# A nanobody against a bacterial effector-associated domain

The nanobody covered a mostly helical surface of a bacterial effector-associated domain-containing protein, where acidic side chains bordered a patch of alanine, leucine and tyrosine. Structures and binding effects alike came from computational prediction, and nothing was measured.

Target sequence: MASTNDLSQRHQQIQLLFADDNISEAIKRLMDFVRDFSRDNADDLNEVIVISASYNRLNKAERRGTTGFDEIELRRNKLLYQALALMDGVIA

Starting nanobody: EVQLVESGGGLVQAGGSLRLSCAASGSIFIIIRAGWYRQAPGKQRVVVASIYRSGSAQYSNSVKGRFTISRDNAKNTVYLQMNSLKPEDTAVYYCWLLALGRRFYWGQGTQVTVSS

A model of the two together, with the target as the first chain:
């Protein structure tokens, strides 16, 4: 059972992983965070899966060079915003 | 309230260098990502470079190898070192910041003019 202190610490840790471009670890911990703390678990877990898939598609598009840099950067900021918003919703 | 102040723009000869700065004033949260856009006359705004808190940086192909983005987290300041400048780099340069709390900020821009 997670404590309020544990929730706050894990929330901060995940945000810093995103901030440090450690996206793979951030998403892994985001999944656990949602599993442990979300009141609407199924919908929030589905959103993490969508976020993860979107990052994978973004990385693939970037490696292949088929998507312009402006679009890559726009998608990156939108995904970061979505991940941060999901966590805010979980702790509210 | 947070305001972004860009500096370092100006007129420079082709082949020259400029260093742009973007300082955030006011209440400061952790900056997740920061970057620079530019807009040339009559053209759409395009991304130049971006940087994560860790220093992981991304560049458009048009500036890769010539421009370097950096940040000073203690000062909440982002820099763009522009070397080997070309007339095609002439534009208004805008900085932007994405901070914790899902707050996105952008500046009013600084003019860079590169003469041949």
């Amino acid at each position: 059972m997670a404590s309020t202190n544990d929730l706050s610490q894990r929330h901060q840790q995940i945000q810093l992983l995103f901030a440090d471009d450690n996206i793979s670890e951030a998403i892994k911990r985001l999944m656990d965070f949602v599993r442990d703390f979300s009141r609407d678990n199924a919908d929030d877990l589905n959103e993490v899966i969508v976020i993860s898939a979107s990052y994978n598609r973004l990385n693939k598009a970037e490696r292949r060079g088929t998507t312009g840099f402006d679009e890559i950067e726009l998608r990156r900021n939108k995904l970061l915003y979505q991940a941060l918003a999901l966590m805010d919703g979980v702790i509210a | 309230e947070v305001q972004l102040v860009e500096s370092g723009g100006g007129l420079v000869q082709a082949g020259g260098s400029l260093r742009l700065s973007c300082a955030a004033s006011g209440s400061i949260f952790i900056i997740i990502r920061a970057g620079w856009y530019r807009q040339a006359p009559g053209k759409q705004r395009v991304v130049v470079a971006s940087i994560y808190r860790s220093g992981s940086a991304q560049y458009s192909n048009s500036v890769k190898g010539r421009f370097t983005i950096s940040r000073d987290n203690a000062k909440n300041t982002v820099y763009l070192q522009m070397n080997s400048l070309k007339p095609e780099d002439t534009a208004v340069y805008y900085c932007w910041l994405l901070a914790l709390g899902r707050r996105f900020y952008w500046g009013q821009g600084t003019q860079v003019t590169v003469s041949s």

Numbering runs sequentially along each chain, without an antibody numbering scheme. Substitutions were always in the nanobody, and each design was compared with its parent, the best design up to that point.

## The acidic patches and their neighbors

The first design changed arginine 53 to lysine in CDR2. The arginine had formed a salt bridge with the target's Asp20 and lain against Ala19, sharing a backbone hydrogen bond with it. Predicted binding became much worse, and no reliable complex emerged. Since the charge was retained, arginine's reach or its flat, hydrogen-bonding guanidinium group probably mattered.

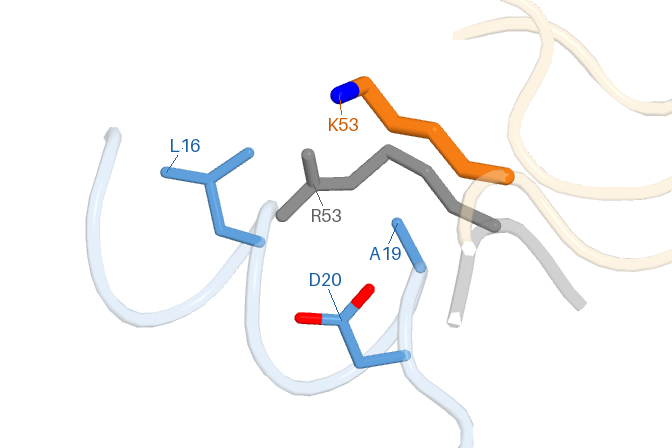
Arginine 53 to lysine beside Leu16, Ala19 and Asp20, with the old side chain gray, the new one orange and target residues blue. In every panel, a dashed line is a polar contact in that particular model; the description keeps to bonds found in a majority of the models.

Next, arginine 33 to glutamate in CDR1 was paired with serine 56 to asparagine in CDR2. Arg33 had bridged to the target's Glu73, hydrogen-bonded to Asn77 and touched Leu80 and the like-charged Arg76; Ser56 had hydrogen-bonded to Asp21. The modelled interface deteriorated sharply, leaving the pose uncertain. Repulsion from Glu73 was plausible, although the two substitutions could not be separated.

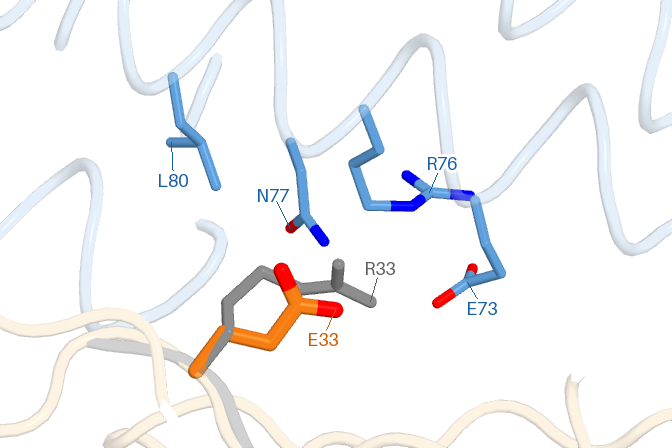
Arginine 33 to glutamate, overlaid on the parent's pose, with target Glu73, Arg76, Asn77 and Leu80.

Serine 54 to tyrosine replaced a small CDR2 residue that touched the target's Asp20 and hydrogen-bonded to its backbone. This was a much poorer predicted binder, with no dependable placement. The bulky ring probably could not reproduce serine's close polar contact.

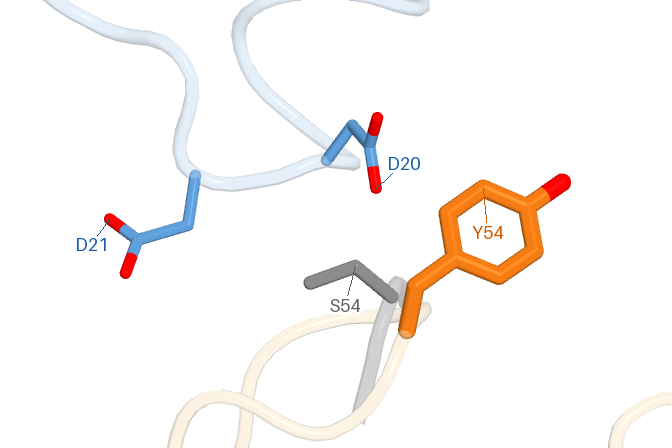
Serine 54 to tyrosine near target Asp20 and Asp21.

Another design combined arginine 53 to isoleucine with arginine 102 to alanine in CDR3. Arg53 had engaged the target's Ala19 and Asp20, while Arg102 had lain across Tyr81, Leu84 and Ala85 and formed a salt bridge with Asp88. The pair was predicted to weaken binding greatly, and the pose became unreliable. Given the lysine result, losing Arg53 might have sufficed, so this said little about position 102.

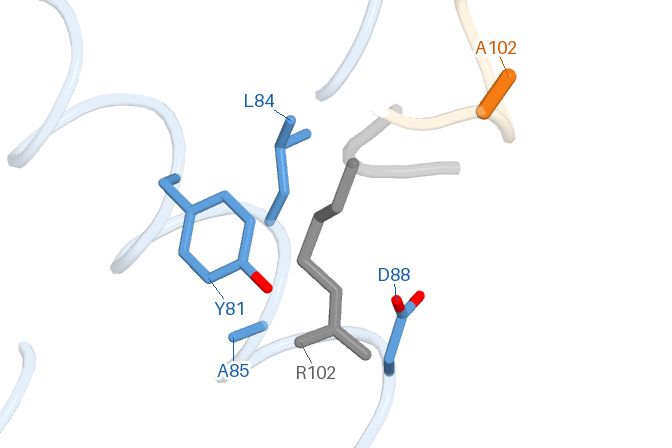
Arginine 102 to alanine, overlaid on the parent's pose, with target Tyr81, Leu84, Ala85 and Asp88.

Arginine 33 to histidine came with tyrosine 52 to glutamate, replacing the salt-bridge partner of the target's Glu73 and a CDR2 ring that touched Ala19, Asp21 and Arg76. The design was predicted to bind far more weakly, and no convincing complex formed. Histidine is shorter and mostly neutral, and glutamate brought negative charge toward Asp21; either could have been responsible.

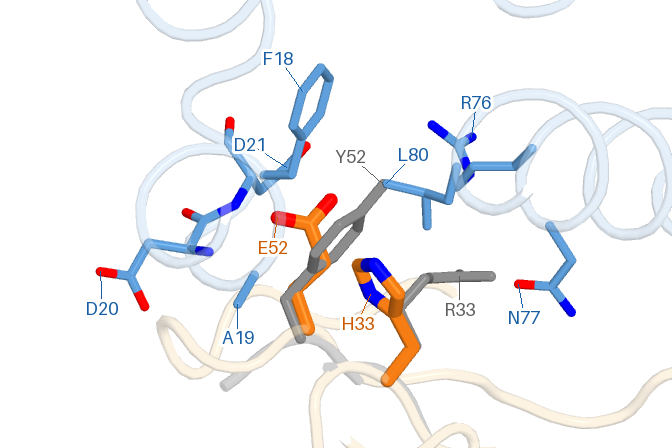
Arginine 33 to histidine and tyrosine 52 to glutamate, overlaid on the parent's pose, with target residues including Asp21, Arg76 and Asn77.

Arginine 102 to proline altered only the residue spanning the target's Tyr81, Leu84, Ala85 and Asp88. The modelled interface improved greatly, and this design became the parent. Proline gave up the Asp88 salt bridge but kept the other contacts. Elsewhere, the nanobody's Tyr52 gained a hydrogen bond to Asp21 and its Phe104 reached Asn77. The rigid, nonpolar ring may have steadied CDR3 against the helix, outweighing an exposed salt bridge.

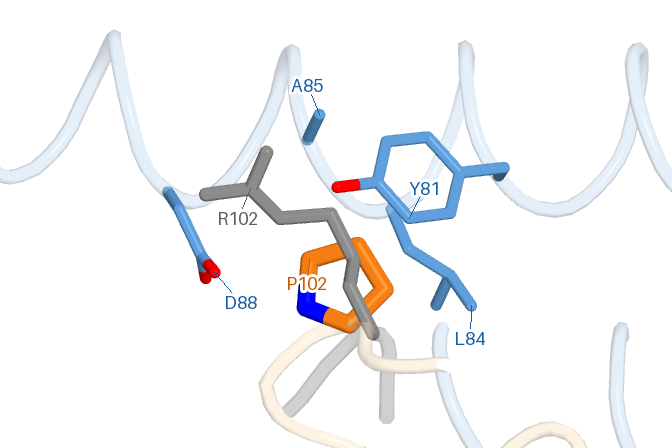
Arginine 102 to proline beside target Tyr81, Leu84, Ala85 and Asp88.

On the Pro102 parent, serine 54 to arginine replaced the hydrogen-bond partner of the target's Asp20 backbone. Predicted binding weakened. Arginine formed a salt bridge with Asp20, and the nanobody's Leu100 reached Leu84, but the backbone hydrogen bond disappeared, as did contacts from Tyr52 to Ala19 and Ser56 to Asp21. As with tyrosine, a large side chain seemed to disturb the close fit of CDR2.

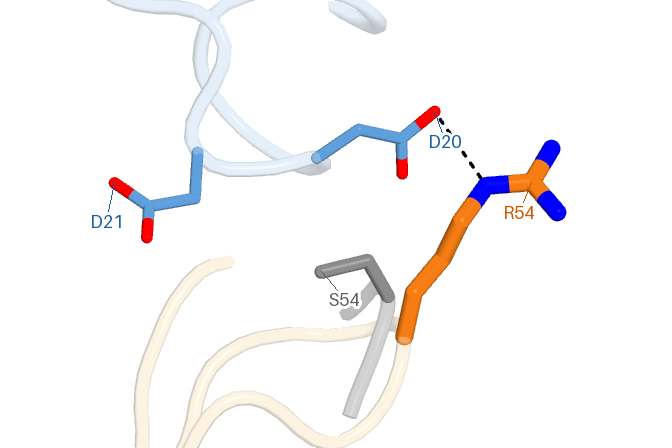
Serine 54 to arginine near target Asp20 and Asp21.

## Around Ala19 and the neighboring helix

Isoleucine 32 to leucine changed the branching of a CDR1 residue that, in this parent, touched only the target's Ala19. The design was predicted to bind much worse. Leucine kept that contact and added Leu84, but the nanobody's Ser54 lost its hydrogen bond to Asp20 and Ser56 no longer rested against Asp21. Leucine's particular shape may have shifted the adjacent CDR2 loop.

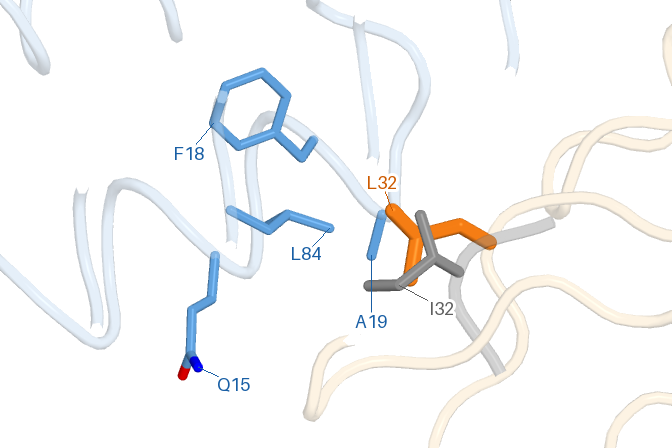
Isoleucine 32 to leucine among target Gln15, Phe18, Ala19 and Leu84.

Isoleucine 32 to phenylalanine put an aromatic ring at the same Ala19 contact. Predicted binding was essentially unchanged, so isoleucine stayed. The ring touched the target's Gln15, Ala19 and Leu84, and the nanobody's Tyr52 reached Asp20, while Leu100 lost Gln15. These changes may have offset one another, and bulk alone evidently did not explain the leucine result.

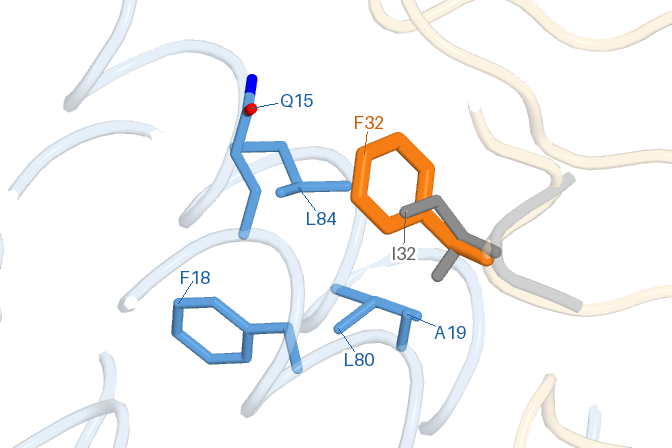
Isoleucine 32 to phenylalanine with target Gln15, Phe18, Ala19, Leu80 and Leu84.

Tyrosine 52 to glutamine was combined with leucine 98 to glutamate in CDR3. Tyr52 had touched the target's Ala19 and Arg76 and hydrogen-bonded to Asp21, while Leu98 had rested on Leu80. The modelled interface deteriorated severely, with no trustworthy pose. Removing the ring and placing a charge against leucine could both have been costly.

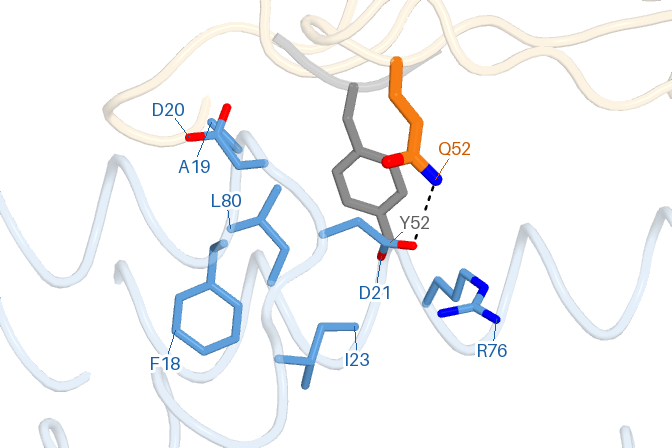
Tyrosine 52 to glutamine with target residues including Ala19, Asp21 and Arg76.

Serine 50 to arginine lengthened a CDR2 residue that had hydrogen-bonded to the target's Glu73. This was a far poorer predicted binder, and its position on the target was unresolved. Despite the complementary charge, there was probably too little room, especially with the nanobody's Arg33 already engaging that glutamate.

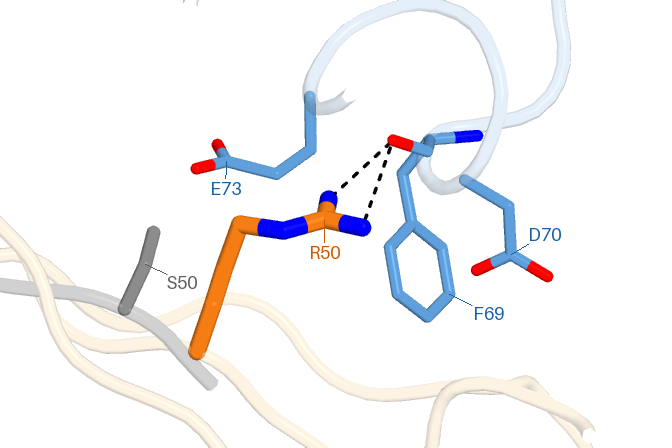
Serine 50 to arginine beside target Phe69, Asp70 and Glu73.

Leucine 98 to isoleucine reshaped the side chain resting on the target's Leu80. It was predicted to weaken binding. Isoleucine touched Asn77 instead, while the nanobody's Pro102 lost Ala85 and Phe104 lost Asn77. Branching closer to the backbone may have changed how CDR3 sat along the helix.

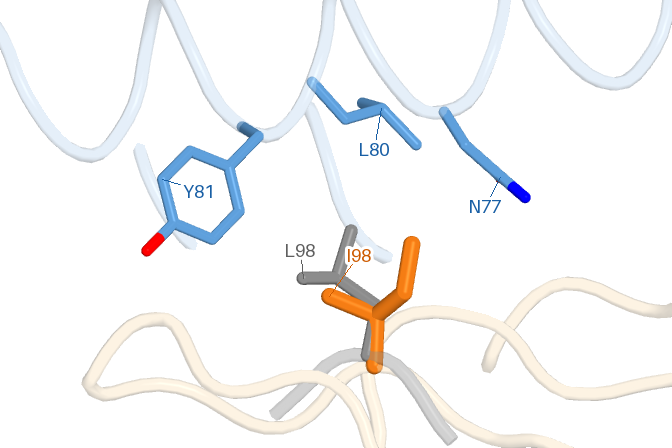
Leucine 98 to isoleucine with target Asn77, Leu80 and Tyr81.

Isoleucine 32 to alanine trimmed the side chain facing the target's Ala19 to a methyl group. The design was predicted to bind better and became the parent. Alanine kept the Ala19 contact, and the nanobody's Leu100 gained Leu84. The smaller residue may have let CDR3 settle closer, though the tolerance of phenylalanine argued against a simple size rule.

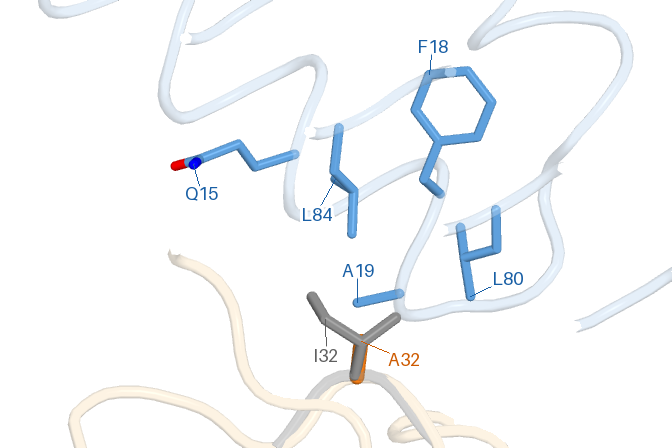
Isoleucine 32 to alanine among target Gln15, Phe18, Ala19, Leu80 and Leu84.

## CDR2 at Asp20 and Asp21

With Ala32 and Pro102 in place, tyrosine 52 to phenylalanine removed the hydroxyl from a residue that touched the target's Asp20 and Arg76 and hydrogen-bonded to Asp21. The modelled interface held about level, and tyrosine was retained. Phenylalanine lost the hydrogen bond but kept those neighbors and added Ala19 and Leu80, suggesting that the ring did most of the work.

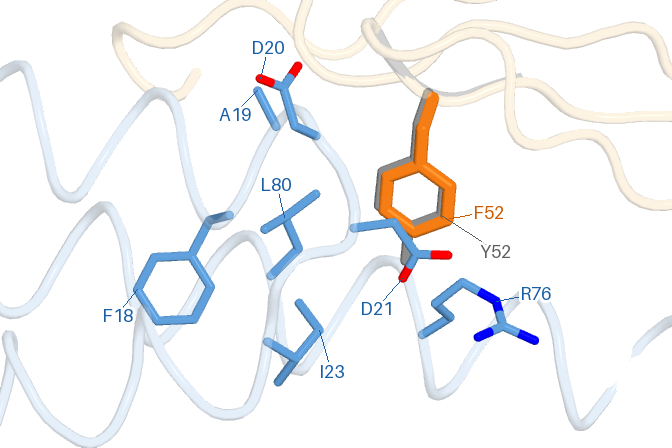
Tyrosine 52 to phenylalanine with target residues including Ala19, Asp20, Asp21, Arg76 and Leu80.

Phenylalanine 29 to serine in CDR1 accompanied serine 54 to asparagine. Phe29 had no persistent target contact, whereas Ser54 had hydrogen-bonded to the backbone of the target's Asp20. Together they were predicted to strengthen binding, and both were carried forward. Asn54 kept that bond and added one from its own backbone to Asp20, although the nanobody's Tyr52 lost Arg76. Ser29 also made no lasting contact. A compact amide plausibly fitted where tyrosine and arginine had not, but neither substitution was tested alone.

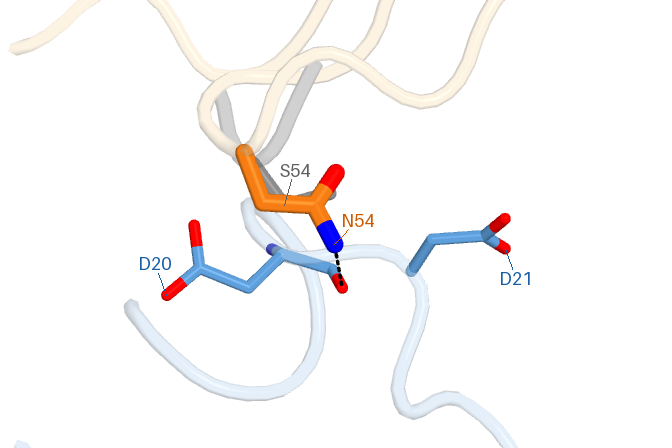
Serine 54 to asparagine beside target Asp20 and Asp21.

On that parent, tyrosine 52 to phenylalanine was paired with glycine 101 to aspartate in CDR3. Tyr52 had touched the target's Ala19 and Asp21, while Gly101 only grazed Asp88. Predicted binding hardly changed, and the parent was kept. Phe52 added Arg76, and the nanobody's Leu100 gained a backbone hydrogen bond to Gln15. Asp101 remained at the fringe of Asp88, perhaps too loosely associated for repulsion to matter.

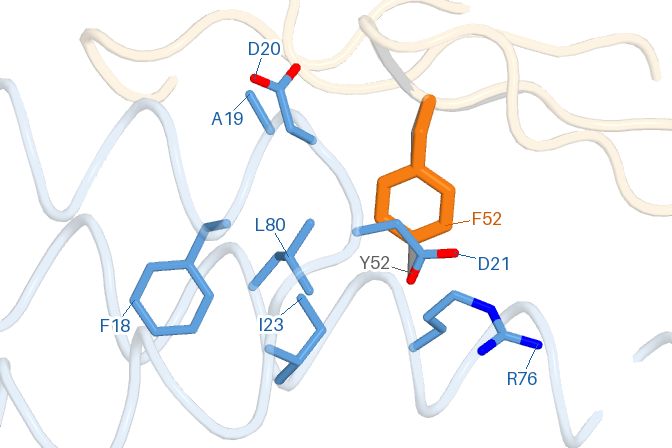
Tyrosine 52 to phenylalanine with target residues including Ala19, Asp21 and Arg76.

## The interface as a whole

The best design carried phenylalanine 29 to serine, isoleucine 32 to alanine, serine 54 to asparagine and arginine 102 to proline. It was predicted to bind much better than the starting nanobody, with a confidently modelled interface.

Final nanobody: EVQLVESGGGLVQAGGSLRLSCAASGSISIIARAGWYRQAPGKQRVVVASIYRNGSAQYSNSVKGRFTISRDNAKNTVYLQMNSLKPEDTAVYYCWLLALGPRFYWGQGTQVTVSS

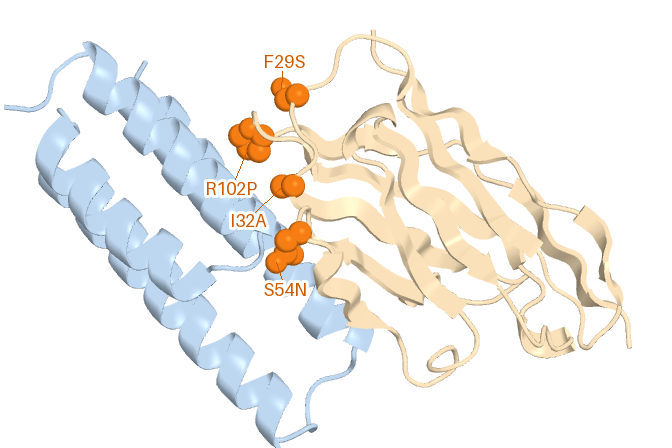
The final complex, with the target pale blue, the nanobody pale orange and side chains that differ from the start as orange spheres.

At the target's Ala19, Asp20 and Asp21, the predictions favored the nanobody's Arg53, an aromatic ring at 52 and a compact hydrogen-bonding residue at 54, with Ser56 retained beside Asp21. At Glu73 they favored small Ser50 alongside Arg33, although Arg33 was only ever replaced in paired substitutions. The framework's Val47 lay against Phe69, Asp70 and Glu73 but was never varied.

Along the target's Leu80, Tyr81, Leu84 and Ala85, the predictions favored nonpolar side chains of the right shape: leucine at 98 and proline at 102, supported by Leu100 and Phe104. Facing Ala19, alanine was the preferred residue at 32.

The predictions argued against large side chains at 50 and 54, even when their charge complemented the target, and against the seemingly conservative Lys53, Leu32 and Ile98. They favored a close fit of CDR2 and CDR3 over salt bridges pursued for their own sake.